# Refining a minibinder against a Nocardia death-on-curing toxin

The starting design is an 85-residue minibinder that rests two of its helices against a type II toxin-antitoxin system death-on-curing family toxin from Nocardia.

Target sequence, possibly one domain of the toxin: MTEYLTVGDLLKVNAAVLGAEWPAIRDAGLVAAAAARPAATVFGEDAYPDLAGKVAAMMHSLVRSHPFLDGNKRTGWVAARLLARLNDHTIALTENEAFDLVVELAAVDTEVPALAKRLKVEPIT

Starting binder: MSEEERRRIIREATRIFLEAGGSGNIFVTFPRISRVLREAGVITPEQTYDFFLRFIDIVFLLDDNDDDDAEEQLERFFERVFESQ

Backbone model:
């Protein structure tokens, strides 16, 4: 059974990446949408049936929809790592590869399936 | 900063982590530990994100290695944070 991050978890990640006591919320509805996206269904079927797609979908929303006033890229990356880890997976990217991927995603919309492949979400062995 | 004060800060950060139930509660331990380090001048607000990433890494490492001495590994981790200044 897949475990998911909550809205509260995303708020705590944003505060942490900013080094702040409180998250820098721009649009609470967009935070909620990002938290809900991994479990989304279309006509009763998972929109993202595997974990890589689920992680990619959440990260995509955090980076692209700008739910926070600041730290959306950093929040997106950390949240992706935490969601993968919560489900006994890791993101097999170096720090430099992750930085380049997040910066690219912020500048040019990458579709979720392509993003999922680039994230290299892999089981922890 | 004196060696005695350095050791006190490292022990306090380690104690916070261990008393909160170990690696499983990063959202409880990180705010408390980062506050201790910032108030002591060990990290700046600008350094908090880099510290958070490194903290996540040690938490995952401890979670993966049940046989290792978590207290000793945490103290070594915090020593390296001081050395990064």
């Amino acid at each position: 059974m897949t475990e998911y991050l909550t809205v509260g978890d995303l708020l705590k990640v944003n505060a942490a990446v900013l080094g702040a006591e409180w998250p820098a919320i721009r649009d609470a509805g967009l935070v909620a949408a990002a938290a809900a996206r991994p479990a989304a269904t279309v006509f009763g079927e998972d929109a993202y049936p595997d974990l890589a797609g689920k992680v990619a979908a959440m990260m995509h929303s955090l980076v692209r929809s700008h739910p926070f006033l600041d730290g959306n890229k950093r929040t997106g990356w950390v949240a992706a790592r935490l969601l993968a880890r919560l489900n006994d997976h890791t993101i097999a990217l170096t720090e430099n590869e992750a930085f380049d991927l997040v910066v690219e995603l912020a500048a040019v919309d990458t579709e979720v399936p392509a993003l999922a492949k680039r994230l290299k979400v892999e089981p922890i062995t | 900063m004196s060696e005695e004060e350095r050791r006190r800060i490292i022990r306090e950060a380690t104690r916070i982590f261990l008393e909160a139930g170990g690696s499983g509660n990063i959202f409880v331990t990180f705010p408390r530990i980062s506050r201790v380090l910032r108030e002591a001048g060990v990290i700046t607000p600008e350094q908090t994100y880099d510290f958070f990433l490194r903290f996540i890494d040690i938490v995952f490492l401890l979670d993966d290695n049940d046989d290792d001495d978590a207290e000793e590994q945490l103290e070594r981790f915090f020593e390296r944070v001081f050395e990064s200044q």

The structures here are computed rather than measured, so every effect on binding is a prediction.

From binder helix 2, F27 lies against target D9, K12, V13 and L82, F30 touches A16, and R38 hydrogen-bonds to the backbone of G19. Along binder helix 3, T48 meets target G19, Y49 meets V17 and R74, F52 covers A16, V17 and V78, and F60 rests against L82 and R85. Binder D57 forms a salt bridge with target R81, while D63 and D64 both pair with target R85.

Each trial makes one replacement in the parent sequence, the best design so far, and is judged against it. Only improvements are carried forward.

## Along helix 3

Trial 1 changes D to Q at position 63, and the variant probably binds much more strongly. The salt bridge to target R85 becomes a hydrogen bond, and binder I56 gains contact with target V78. With binder D64 already pairing with R85, a longer, neutral side chain may reach the arginine without crowding negative charges together. Q63 joins the parent sequence.

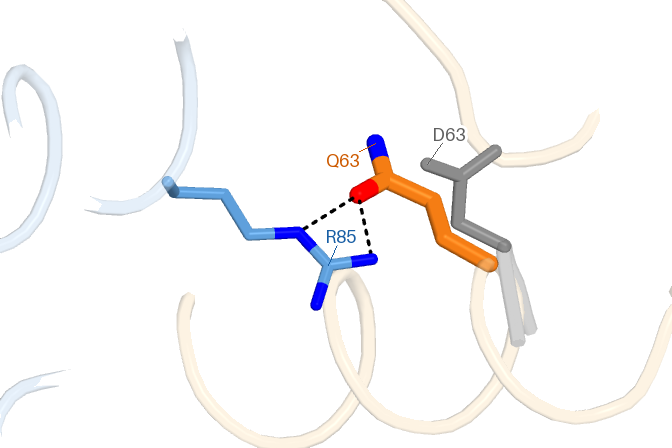
D to Q at position 63 beside target R85, with the old side chain in gray, the new one in orange and the target in blue. Dashes in these pictures mark polar contacts in a single prediction; only those that persist from model to model count as bonds in the text.

Trial 2 changes I to V at position 56. The predicted verdict is sharply reduced binding. I56 sits against target V78, whereas the valine variant has no reliable placement on the target. Valine is one carbon smaller and may fall short of this nonpolar surface.

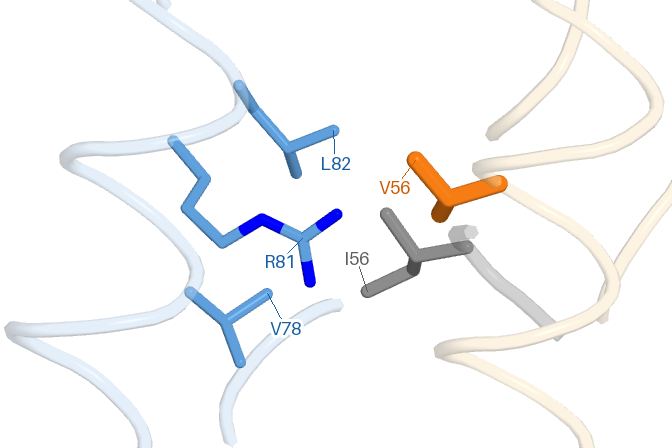
I to V at position 56, with target V78, R81 and L82.

In trial 3, with R to Y at position 54, predicted binding weakens greatly. R54 has no consistent partner on the target at this stage, yet the tyrosine variant cannot be placed with confidence. The contacts do not explain the loss.

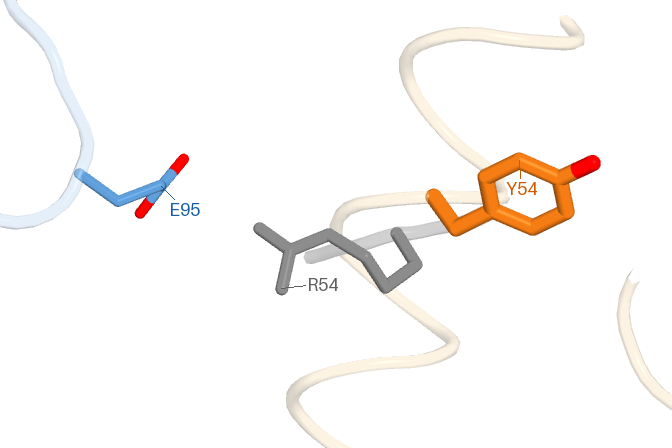
R to Y at position 54, with target E95.

Trial 4 changes F to L at position 60, and the variant probably binds much less strongly. F60 lies against target L82 and R85, but with leucine the modeled complex becomes uncertain. A flat ring may cover a leucine and an arginine in a way that a smaller, branched group cannot.

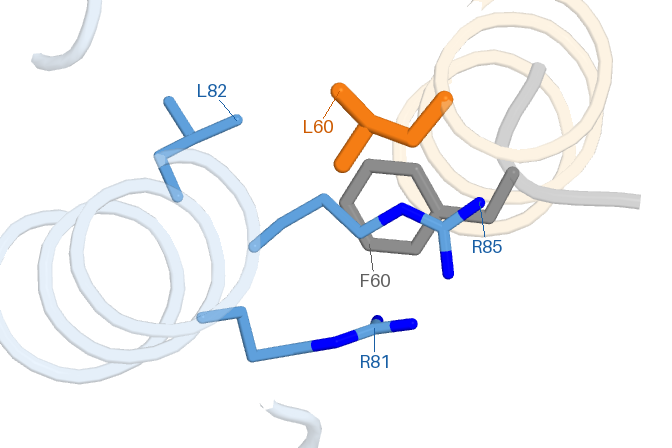
F to L at position 60, with target R81, L82 and R85.

Trial 5 changes L to V at position 53. The computed verdict is reduced binding. L53 grazes target W77, V78 and R81, while valine brushes only R81, and binder I56 loses its contact with V78. Even a lightly touching residue may help seat its neighbors.

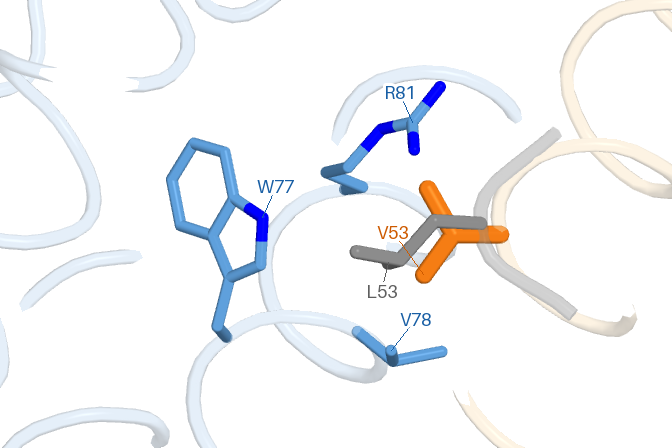
L to V at position 53, with target W77, V78 and R81.

In trial 6, with F to P at position 60, binding is expected to weaken greatly. The ring that covers target L82 and R85 is gone, and no dependable binding arrangement emerges. Proline also lacks the backbone NH that a helix uses for hydrogen bonding, which may compound the damage.

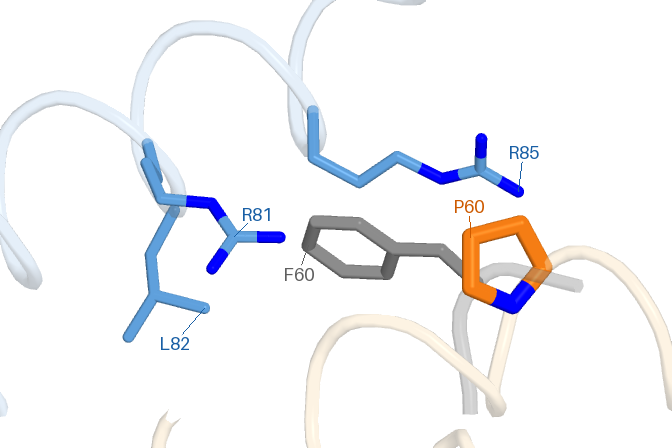
F to P at position 60, overlaid on the parent's pose, with target R81, L82 and R85.

Trial 7 changes Q to L at position 63, and the variant probably binds far less strongly. Leucine still touches target R85 but cannot hydrogen-bond to it. Together with trial 1, this suggests that the site prefers a side chain that is polar as well as neutral.

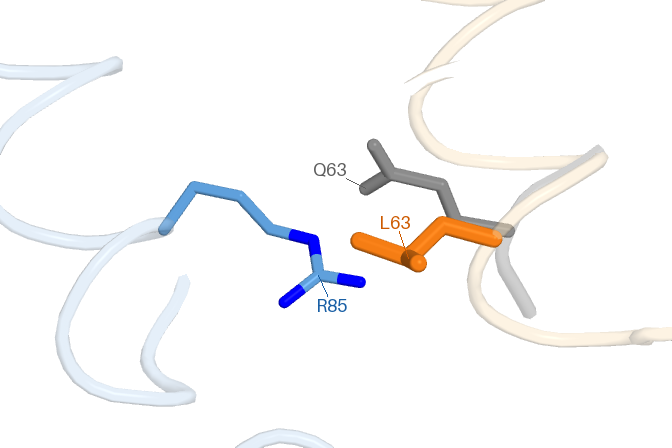
Q to L at position 63, with target R85.

Trial 8 changes F to I at position 52. The predicted verdict is much reduced binding. F52 spans target A16, V17 and V78, and the isoleucine variant finds no convincing fit. Both residues are hydrophobic, so the ring's size and shape are likely what matter.

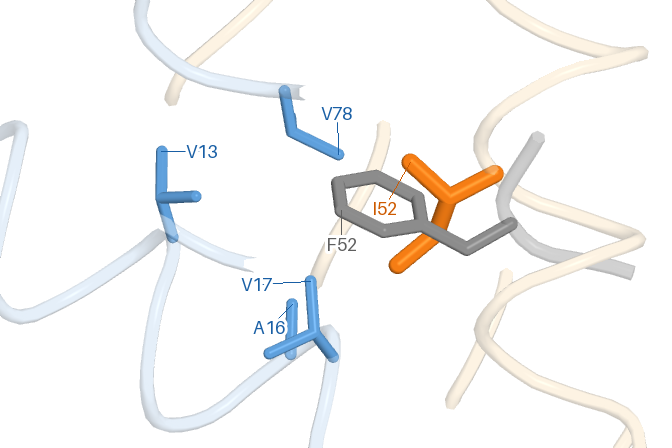
F to I at position 52, with target V13, A16, V17 and V78.

## Helix 2 and the middle of helix 3

In trial 9, with F to Y at position 30, predicted binding improves. Either ring rests against target A16, and the added hydroxyl finds no evident target partner, so the contacts leave the gain unexplained. Y30 is carried forward. In the model of this new parent sequence, binder R54 also forms a salt bridge with target E95.

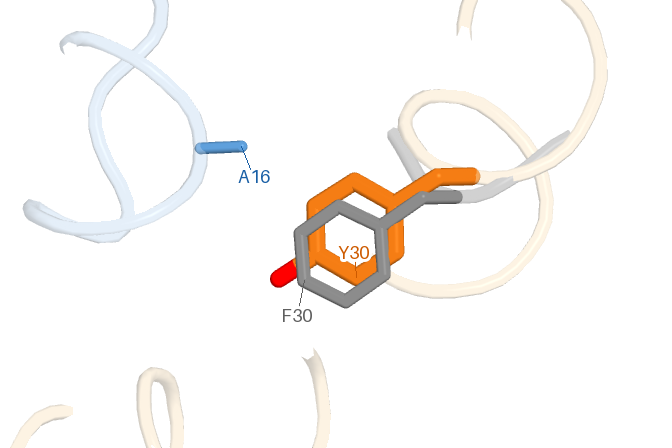
F to Y at position 30, with target A16.

Trial 10 changes L to M at position 53, and the variant probably binds much less strongly. Methionine presses against target R81 in place of leucine's light contacts with W77, V78 and R81. Binder R54 loses target E95, and binder I56 loses target V78. A firmer local contact may come at the cost of shifting the helix.

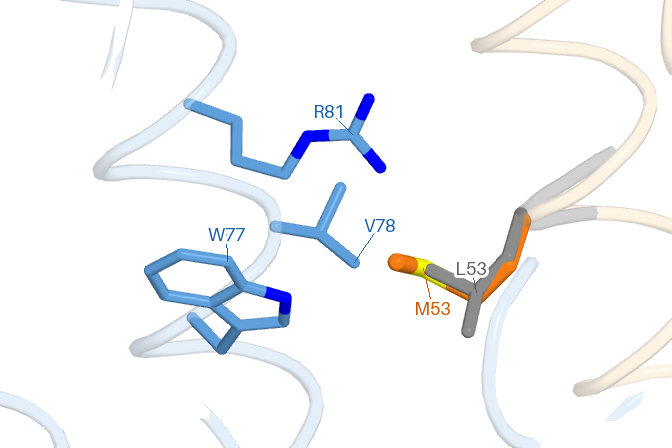
L to M at position 53, with target W77, V78 and R81.

Trial 11 changes F to L at position 27. The computed verdict is improved binding. Leucine keeps the contacts with target D9, K12, V13 and L82, and binder F60 gains a backbone hydrogen bond with target R85. The smaller side chain may let the binder settle more snugly. L27 enters the parent sequence.

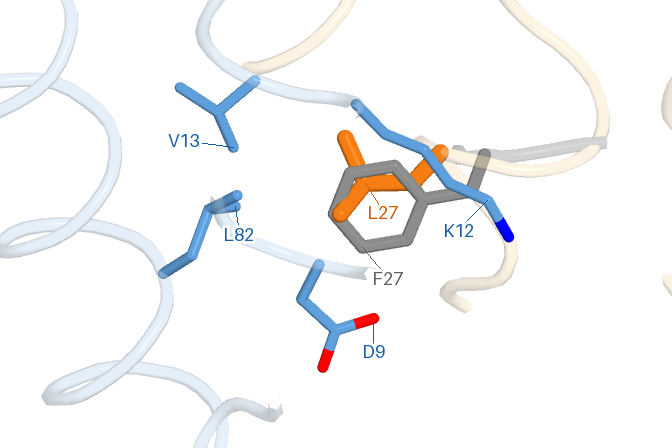
F to L at position 27, with target D9, K12, V13 and L82.

## The two ends of helix 3

In trial 12, with Y to F at position 49, modeled binding weakens greatly. Both rings lie against target V17 and R74, so the contacts do not account for the drop. The only chemical difference is the hydroxyl, which may suit the polar surroundings of R74.

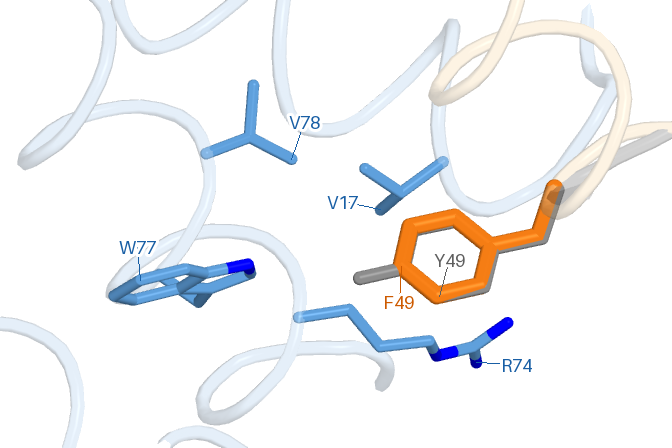
Y to F at position 49, with target V17, R74, W77 and V78.

Trial 13 changes D to Y at position 64, and the variant probably binds far less strongly. Tyrosine hydrogen-bonds to target R85 and lies against both R85 and I124. However, the salt bridge to R85 disappears, as does the one between binder R54 and target E95. The added surface apparently cannot make up for the lost charge pairing.

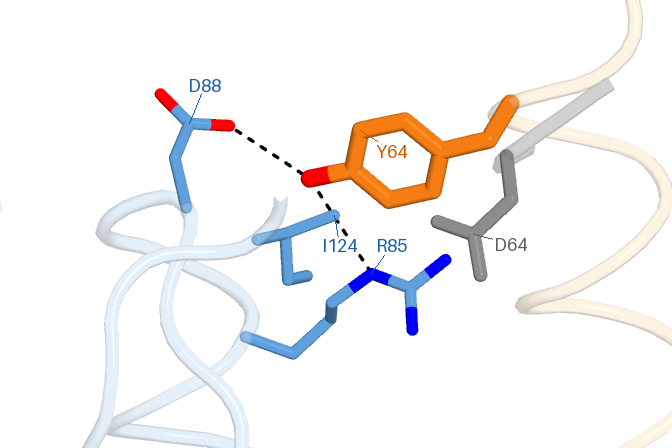
D to Y at position 64, with target R85, D88 and I124.

## The nonpolar patch and its rim

Trial 14 changes L to Y at position 27. The predicted verdict is sharply reduced binding. Leucine nestles among target D9, K12, V13 and L82, while the tyrosine variant has no trustworthy position on the target. Leucine outranks phenylalanine here too, which suggests that room is limited.

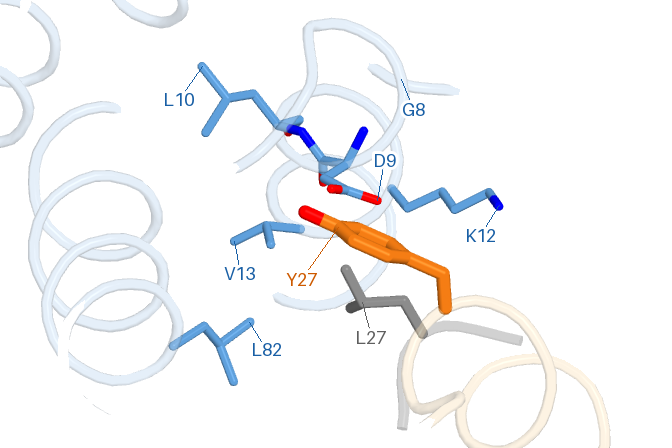
L to Y at position 27, overlaid on the parent's pose, with target G8, D9, L10, K12, V13 and L82.

In trial 15, with L to A at position 53, binding is expected to weaken. Leucine now skims target V78 and R81, alanine skims only R81, and binder R54 loses its salt bridge with target E95. Since valine and methionine also fare worse, leucine's particular shape seems to help position this stretch of helix.

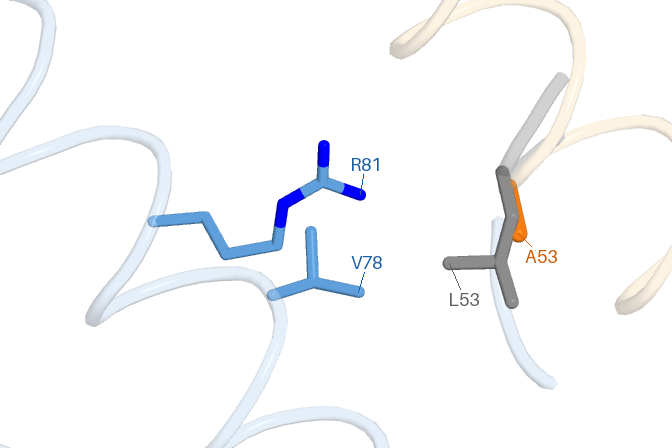
L to A at position 53, with target V78 and R81.

Trial 16 changes F to W at position 52, and the variant probably binds much less strongly. Tryptophan still covers target A16, V17 and V78, but binder L27 loses target L82 and binder R54 loses target E95. The larger ring may prop the surfaces apart, whereas isoleucine may cover too little.

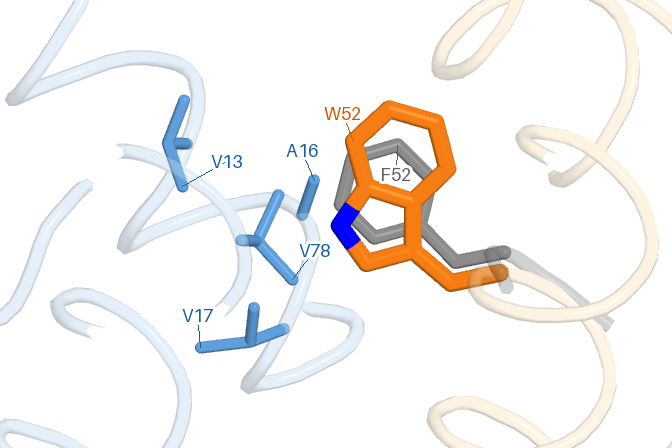
F to W at position 52, with target V13, A16, V17 and V78.

Trial 17 changes R to P at position 54. The computed verdict is greatly reduced binding. Proline cannot reproduce the salt bridge with target E95, and the variant's placement becomes uncertain. It may also distort helix 3. Tyrosine does badly here even before that bridge appears, so the bridge is unlikely to be the whole explanation.

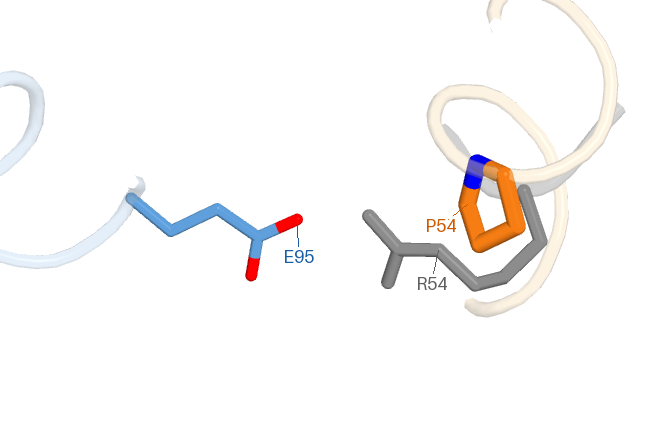
R to P at position 54, overlaid on the parent's pose, with target E95.

## What this target wants from a binder

The best design comes from trial 11 and carries L27, Y30 and Q63. It is predicted to bind far more strongly than the starting design, with a confidently modeled interface.

Final binder: MSEEERRRIIREATRIFLEAGGSGNILVTYPRISRVLREAGVITPEQTYDFFLRFIDIVFLLQDNDDDDAEEQLERFFERVFESQ

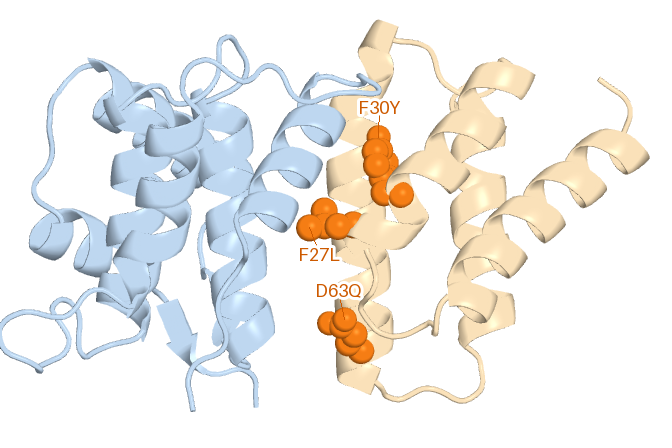
The whole final complex, with the target in pale blue, the binder in pale orange and the side chains that differ from the start as orange spheres.

The predictions favor closely sized side chains over the target's nonpolar patch of V13, A16, V17, V78 and L82. On the binder, that means leucine at 27, phenylalanine at 52 and 60, and isoleucine at 56, supported by leucine at 53. Tyrosine is preferred to phenylalanine at 30 and 49, though the contacts do not show why.

Around that patch, the predictions favor polar partners for the target's charges. Target R85 takes a neutral hydrogen-bonding residue at binder position 63 and an acidic one at 64, and target E95 pairs with binder R54. Binder D57 pairs with target R81 but also sits near the like charge of E95, and no trial tests it.

The changes that the models disfavor are proline within helix 3, smaller side chains at 52, 53, 56 or 60, extra bulk at 27 or 52, methionine at 53, and trading the polar partners of R85 for leucine at 63 or tyrosine at 64.